# Tuning a nanobody against RidA

The target is the enamine deaminase RidA from Pseudomonadota.

Target sequence: MSEFMVNFIAFNESRDTCQMVLVEGPWDGDIEDHLRGLQDRMFGCLNAALDGQLAAQFPEAKGLNVLIRIDCYDVPRDEVEAFFGRFTDGIAAMSDYSAAGSPYVCQFLFEISFDTVADA

Starting nanobody, numbered sequentially along the chain: QLQLVESGGGLVQAGGSLRLSCTASGSPFLMGWFRQGPGKEREFVAVIFVLTSGTYYVDSVKGRFTISRDNAKNTLYLQMNSLKSEDTAVYYCAALSDDPDDSTLYWGKGTRVTVSS

Computed backbone of the complex, before any changes:
Amino acid sequence: MSEFMVNFIAFNESRDTCQMVLVEGPWDGDIEDHLRGLQDRMFGCLNAALDGQLAAQFPEAKGLNVLIRIDCYDVPRDEVEAFFGRFTDGIAAMSDYSAAGSPYVCQFLFEISFDTVADA
Amino acid sequence: QLQLVESGGGLVQAGGSLRLSCTASGSPFLMGWFRQGPGKEREFVAVIFVLTSGTYYVDSVKGRFTISRDNAKNTLYLQMNSLKSEDTAVYYCAALSDDPDDSTLYWGKGTRVTVSS
Repeated sequence: MSEFMVNFIAFNESRDTCQMVLVEGPWDGDIEDHLRGLQDRMFGCLNAALDGQLAAQFPEAKGLNVLIRIDCYDVPRDEVEAFFGRFTDGIAAMSDYSAAGSPYVCQFLFEISFDTVADA
Repeated sequence: QLQLVESGGGLVQAGGSLRLSCTASGSPFLMGWFRQGPGKEREFVAVIFVLTSGTYYVDSVKGRFTISRDNAKNTLYLQMNSLKSEDTAVYYCAALSDDPDDSTLYWGKGTRVTVSS
């Protein structure tokens, strides 16, 4: 059973893409634990999209592109950005996470952004 | 660049166990196992992410197979328990480098696992 924890769902203006938005941060100083949590959330989103859970909650999403968007604040940018890039390359290599032939997902897209971190 | 050498394949009776190994040269970001059964397409089996030690499995092997890594030896393992005839396949080690400029997925030559009834 796939579970997913997103902060919100949004559709782009042209309505060809369903955005699964994850807000990440602040981190607690343990980068490996933070990245593991992010990794688990991203896999949860991928699974929910492919197994039809996303489309069951949001019927408009069926057959659209699915954008997994990570909005980060107060995290170590270099480490998180490097991990995100390698992780998405790894996902592209895993056949179970290909959207090819899926009735629920046209293709997966990935974005990450970093807000300015307030000084502590 | 990564080079991968698998070992540990063989013939085993259903219900038995087998452990596969894969030694990497270089610095992987992730390592995993894929398999290709007779007349089938290659399928994902399990992956471990080196930095986080996060592991993920295809549903059909969850609870029976365990992926692990010995960081000192740069060696990936797949412990396969409660083997079934449908687990018969050539098992391939795969890895992605931790070099952000290298998007290549590297593959081993494969090791054959046969599960007899």

All structures and binding outcomes here are computed predictions, and none has been measured in an experiment.

## Around the target's F43

What happens when the nanobody trades a ring for a branched side chain in F49I? The mutation is predicted to be beneficial. F49 lies against the target's Q39, F43 and F87, while I49 keeps Q39 and F87 and reaches F83. The binder's V47 now meets F43, and its Y56 gives up hydrogen bonds to the target's Q39 and D40 while gaining contact with N47. The smaller residue may let the surfaces settle together, and F49I enters the parent sequence.

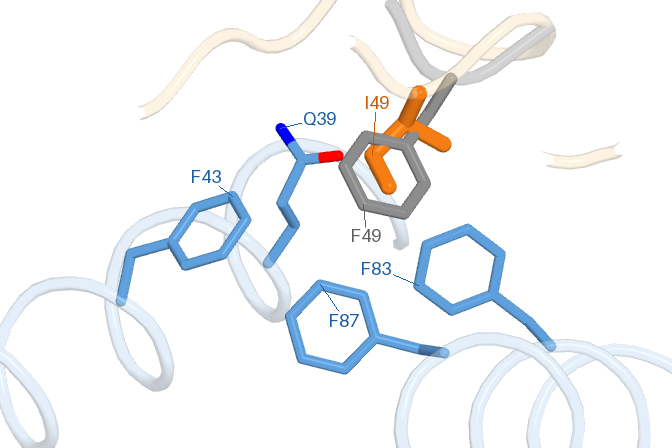
F49I beside the target's Q39, F43, F83 and F87, with the old side chain gray, the new one orange and target residues blue. The close-ups each come from a single predicted structure, whose polar contacts are dashed; the text goes by what most predictions agree on, which may be fewer bonds.

How does L30V/Y56F fare? Predicted binding is far weaker. In the parent, L30 grazes the target's G90 and Y56 rests on its F43 and N47. The double mutant cannot be placed reliably, and this design alone cannot say which mutation is responsible. Neither is kept.

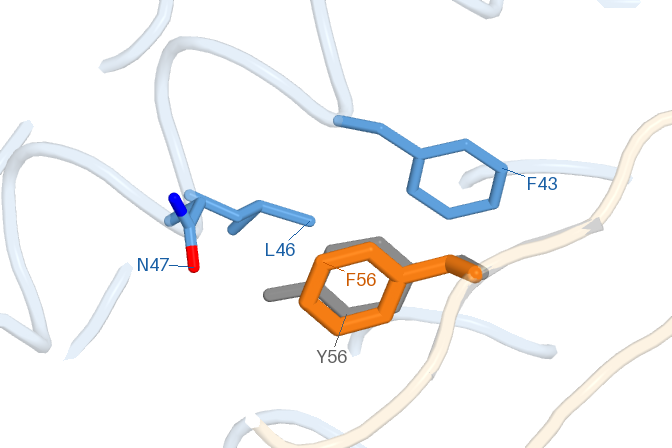
Y56F laid onto the parent's pose, near the target's F43, L46 and N47.

What about leucine in place of the tyrosine, Y56L? This is computed to be unfavorable, so the parent stands. L56 keeps the target's F43 but exchanges N47 for L46. Elsewhere the binder's F44 and T52 gain contacts, while V47 loses the target's F43 and I49 loses F83. A flat ring may cover this stretch of helix better than leucine does.

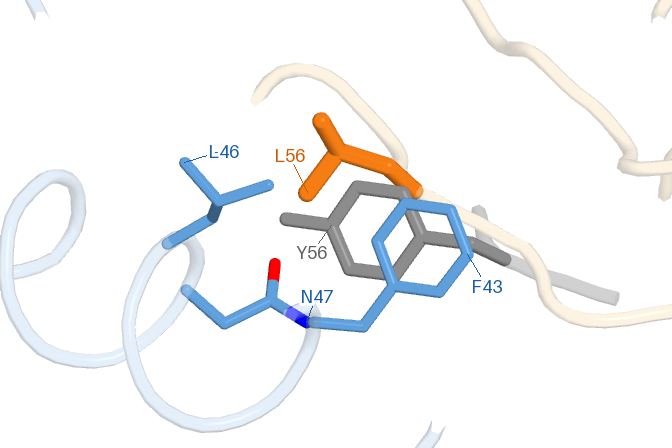
Y56L with the target's F43, L46 and N47.

And Y56F/S97P? Predicted binding is stronger, and both mutations join the parent sequence. F56 holds the target's F43 and N47 and adds L46, while P97 preserves the backbone hydrogen bond to the target's R86. Removing the hydroxyl may suit a greasy patch, and proline may stiffen the loop, but their effects cannot be separated. Since F56 is tolerated here, suspicion for the earlier loss shifts toward L30V.

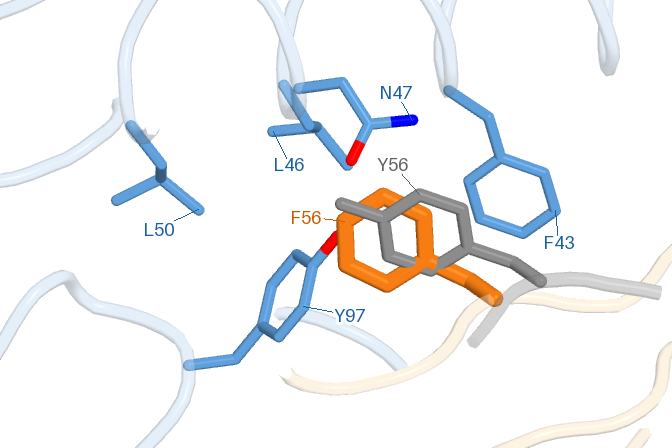
Y56F among the target's F43, L46, N47, L50 and Y97.

## The patch from F83 to G90 on the target

Does swapping leucine for its isomer, L30I, matter? It is predicted to be strongly deleterious. L30 now sits against the target's G90, and the mutant has no dependable binding pose. Glycine leaves a shallow spot on a helix, which leucine may fill better than isoleucine or valine, both branched next to the backbone.

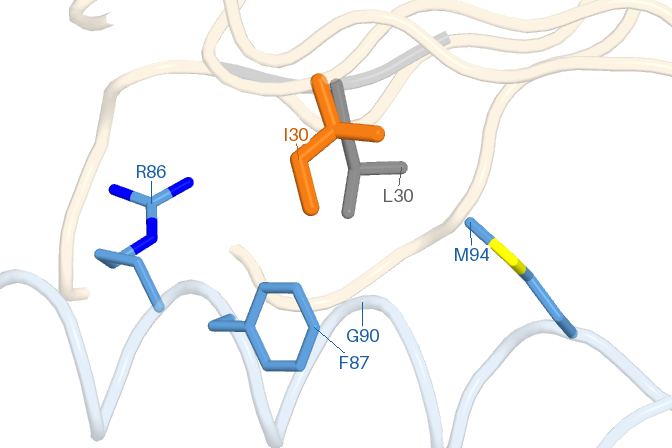
L30I near the target's R86, F87, G90 and M94.

What if the original ring returns through I49F? Predicted binding is much weaker, so I49 stays. In this parent it touches the target's Q39, F43, F83 and F87. Phenylalanine again misses F83, and the binder's K62 loses a hydrogen bond to the target's N47. Both directions of the swap suggest that isoleucine fits better among these rings.

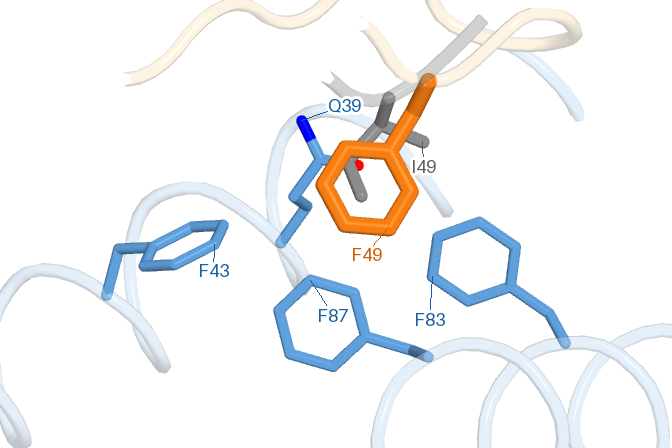
I49F with the target's Q39, F43, F83 and F87.

How does the interface respond to F29V? The change is computed to be highly unfavorable. F29 spans the target's F83, R86 and F87, and with valine no convincing complex emerges. Valine is hydrophobic too, but probably too short to bridge them.

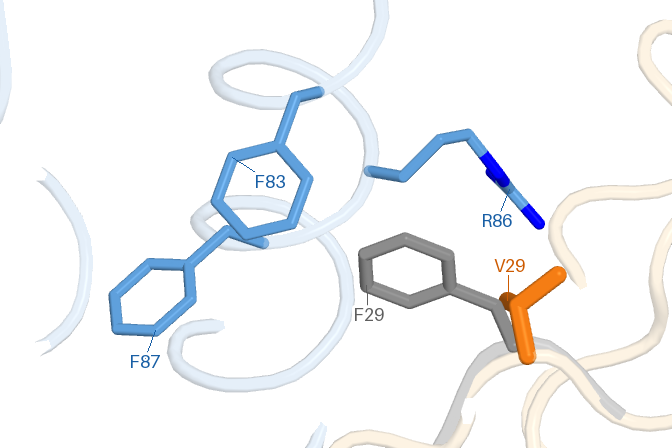
F29V overlaid on the parent's pose, with the target's F83, R86 and F87.

## The loops facing the target's Q39 and R86

What does adding a side chain with G54T do? It makes predicted binding far weaker. G54 only brushes the target's Q39 and F43, and the mutant's placement is uncertain. There may be little room here, or the loop may need a backbone shape that glycine adopts most easily.

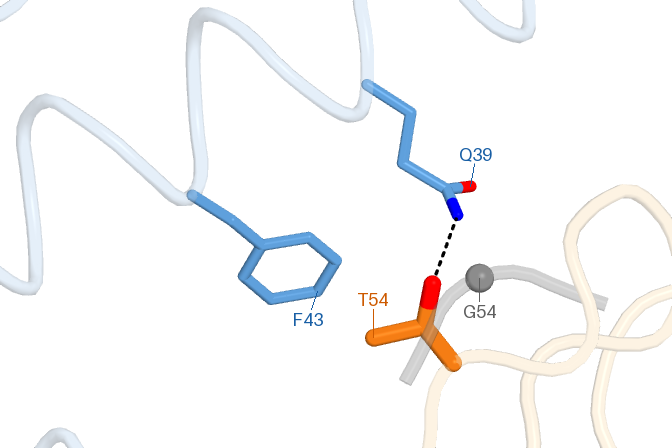
G54T beside the target's Q39 and F43.

Over in the binder's third loop, what comes of P100W? It is predicted to be very deleterious. P100 has only glancing contact with the target's R86, yet the mutant lacks a reliable pose. The contacts do not explain this, though proline may help shape the loop.

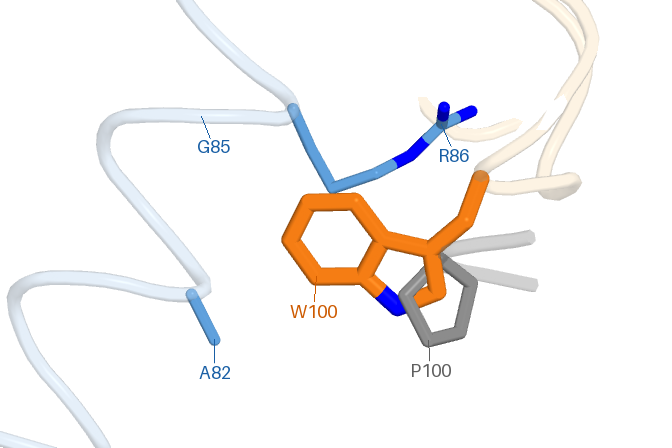
P100W near the target's A82, G85 and R86.

Would a flexible polar residue, G54Q, behave differently from threonine? This too is computed to be strongly unfavorable. Glutamine could in principle hydrogen bond to the target's Q39, which glycine merely skims, but no trustworthy pose results. Threonine's branching is therefore unlikely to be the whole explanation.

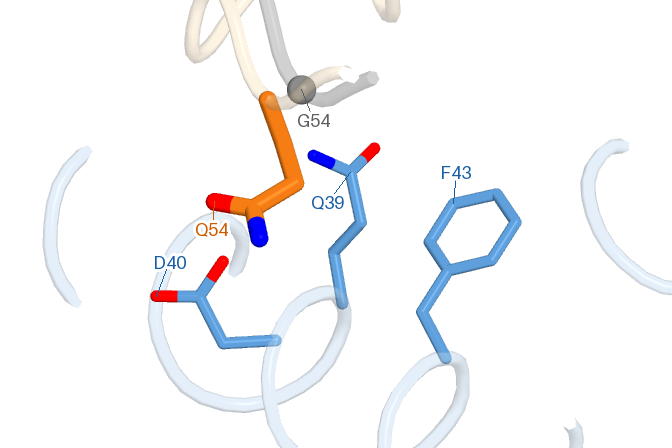
G54Q with the target's Q39, D40 and F43.

How about L51H/G54L? Predicted binding is much weaker, with no well-defined complex. Histidine puts a polar ring where L51 leans on the target's F83, and leucine adds bulk near its Q39 and F43. Either could hurt, although the earlier designs suggest that losing G54 would be enough.

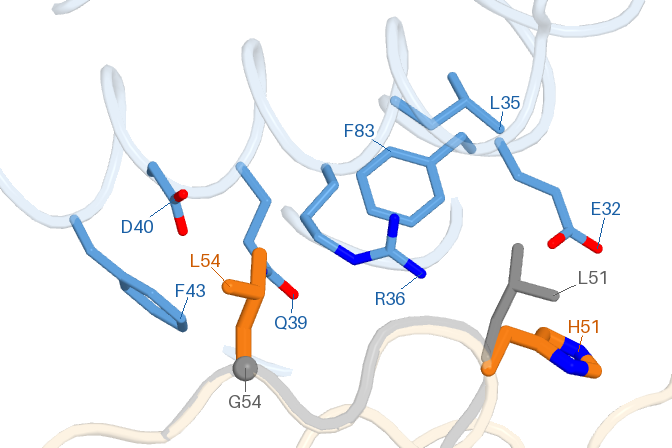
L51H/G54L laid onto the parent's pose, with the target's E32, L35, R36, Q39, D40, F43 and F83.

## Opposite the target's G90 and F43

What is the effect of making position 30 polar with L30Q? The mutation is predicted to be strongly deleterious. L30 covers the target's G90, whereas the glutamine variant cannot be positioned with confidence. Burying an amide there is probably costly, and together with L30I this suggests that both shape and hydrophobicity matter.

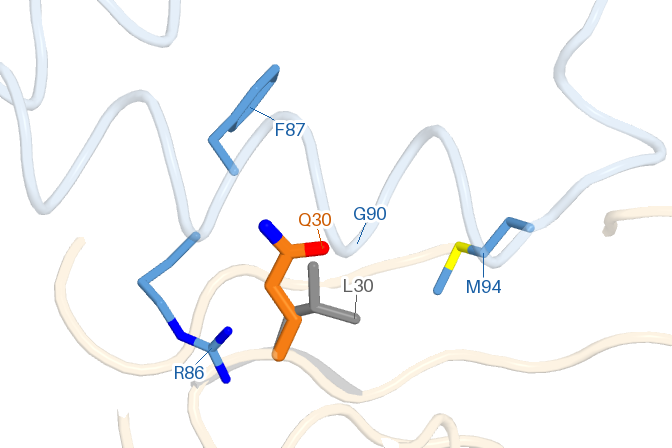
L30Q overlaid on the parent's pose, near the target's R86, F87, G90 and M94.

Where does a positive charge, G54R, lead? Predicted binding is again far weaker. Arginine might have reached the target's D40, but glycine's light touch on Q39 and F43 gives way to an unresolved pose. With such different side chains faring alike, the likely requirement is glycine itself.

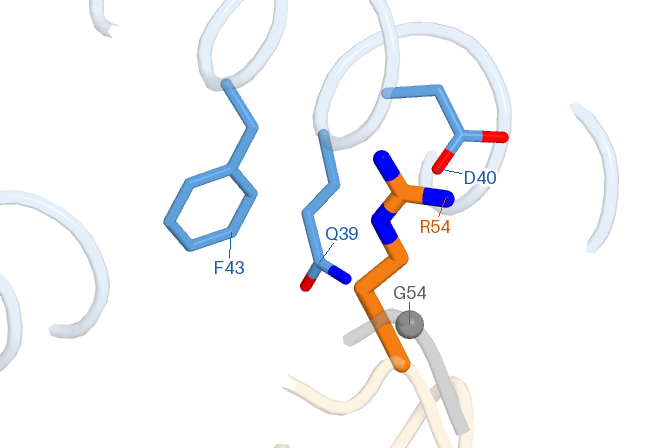
G54R beside the target's Q39, D40 and F43.

## Along the target's helices, from D89 to L35

What does lysine do in S103K? It is computed to be favorable and is carried into the parent sequence. S103 hydrogen bonds to the target's D89, while K103 lies against that aspartate and forms a salt bridge with it. The binder's F44 also gains a backbone-to-backbone hydrogen bond with the target's Y97, and its T52 reaches the target's L35. The charge pairing is a plausible cause, perhaps helped by these distant adjustments.

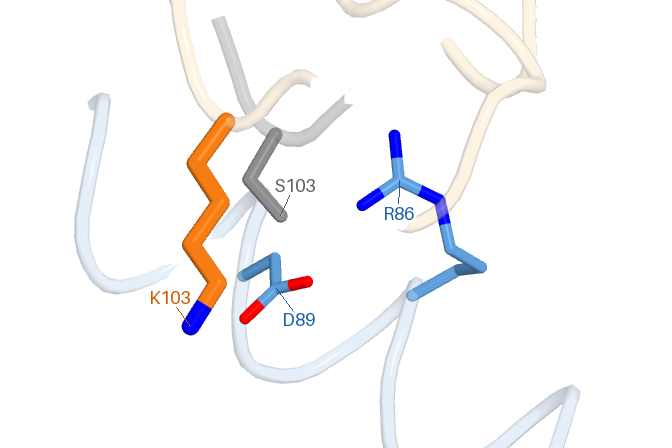
S103K with the target's R86 and D89.

How much difference does the hydroxyl of F29Y make? It is predicted to be highly deleterious. F29 nestles among the target's F83, R86 and F87, and the tyrosine variant has no credible pose. The hydroxyl may crowd the site or be buried without a partner. Alongside F29V, this points to a close fit for phenylalanine.

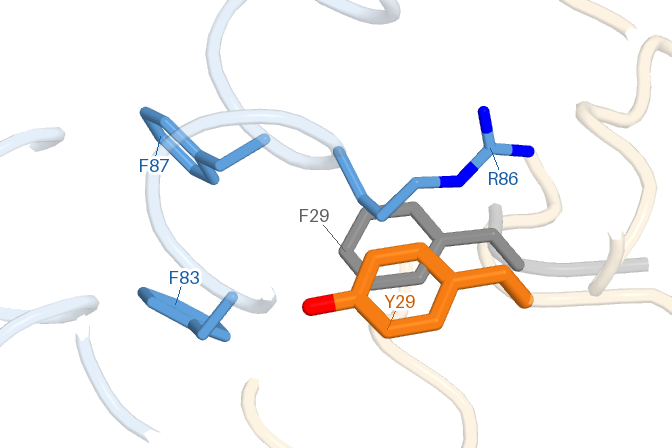
F29Y among the target's F83, R86 and F87.

What if two threonines turn hydrophobic in T52M/T55L? The pair is computed to be very unfavorable, and the binding mode becomes uncertain. T52 touches the target's L35, R36 and F83 and hydrogen bonds to Q39, while T55 scarcely meets the target's F43. Replacing the well-connected T52 looks the likelier cause, but neither mutation is tested alone.

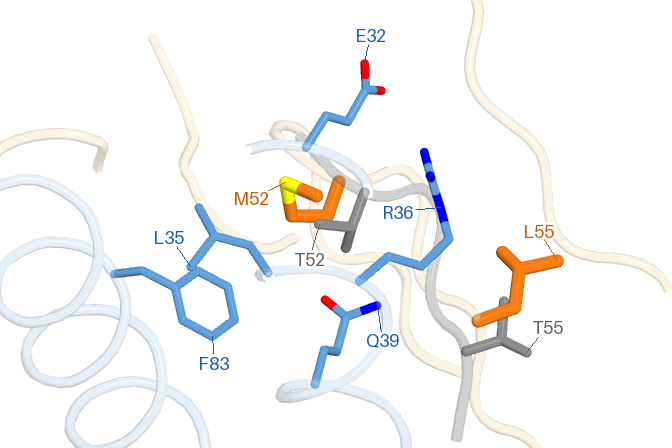
T52M/T55L with the target's E32, L35, R36, Q39 and F83.

Does tyrosine act differently in the combination F29Y/D99Q? Predicted binding is far weaker than the parent's. F29's contacts with the target's F83, R86 and F87, and D99's backbone hydrogen bond to R86, give way to an unreliable pose. F29Y alone could account for that, so little is learned about D99Q.

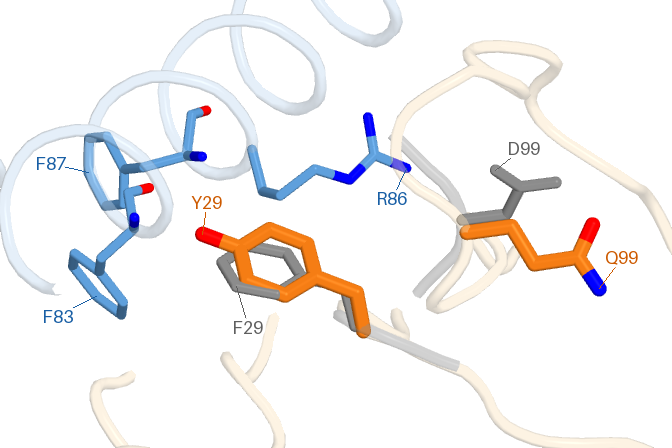
F29Y from the F29Y/D99Q design, laid onto the parent's pose with the target's F83, R86 and F87.

What about D99Y on its own? It is predicted to be deleterious and is not kept. Y99 retains the backbone hydrogen bond to the target's R86, though the binder's F44 loses touch with the target's S98. The local contacts do not explain the drop, but aspartate's negative charge may be useful near the arginine.

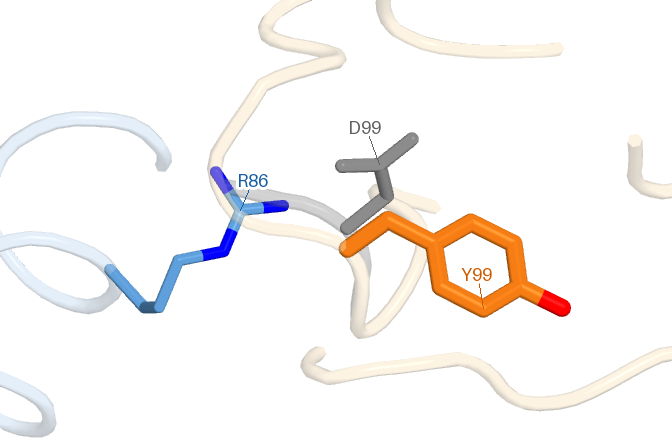
D99Y beside the target's R86.

## The whole interface

The best design carries F49I/Y56F/S97P/S103K. Its predicted binding is far stronger than the starting nanobody's, and its interface is modelled with confidence.

Its sequence: QLQLVESGGGLVQAGGSLRLSCTASGSPFLMGWFRQGPGKEREFVAVIIVLTSGTFYVDSVKGRFTISRDNAKNTLYLQMNSLKSEDTAVYYCAALPDDPDDKTLYWGKGTRVTVSS

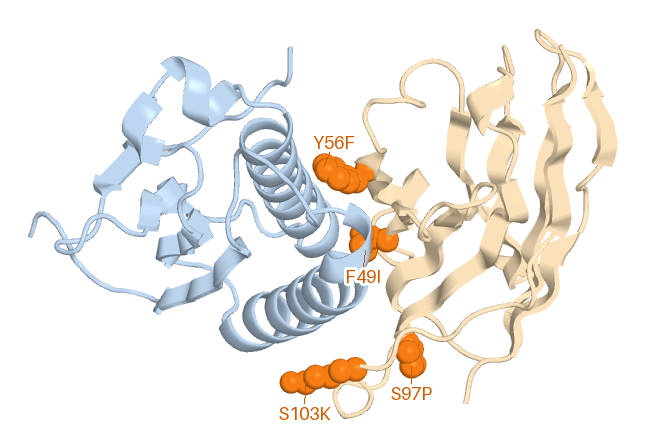
The final complex, with RidA pale blue, the nanobody pale orange and the side chains changed by F49I/Y56F/S97P/S103K as orange spheres.

What does RidA want from a binder? The predictions favor closely fitted hydrophobic side chains across the target's F43, F83, F87 and G90. On the nanobody, that means phenylalanine at 29, leucine at 30, isoleucine at 49 and an aromatic ring at 56, with F56 doing well in the company of P97.

Around this core, they favor lysine at 103 opposite the target's D89, and a third loop that keeps D99 and P100 while offering backbone hydrogen bonds to the target's R86. Glycine is preferred at 54. L51 and T52 seem worth keeping, although each is changed only as part of a pair.

The predictions argue against a side chain at 54, a smaller or hydroxylated residue at 29, a polar or beta-branched one at 30, and phenylalanine at 49. They also advise caution with loop glycines and prolines, which can matter greatly even where they hardly meet the target.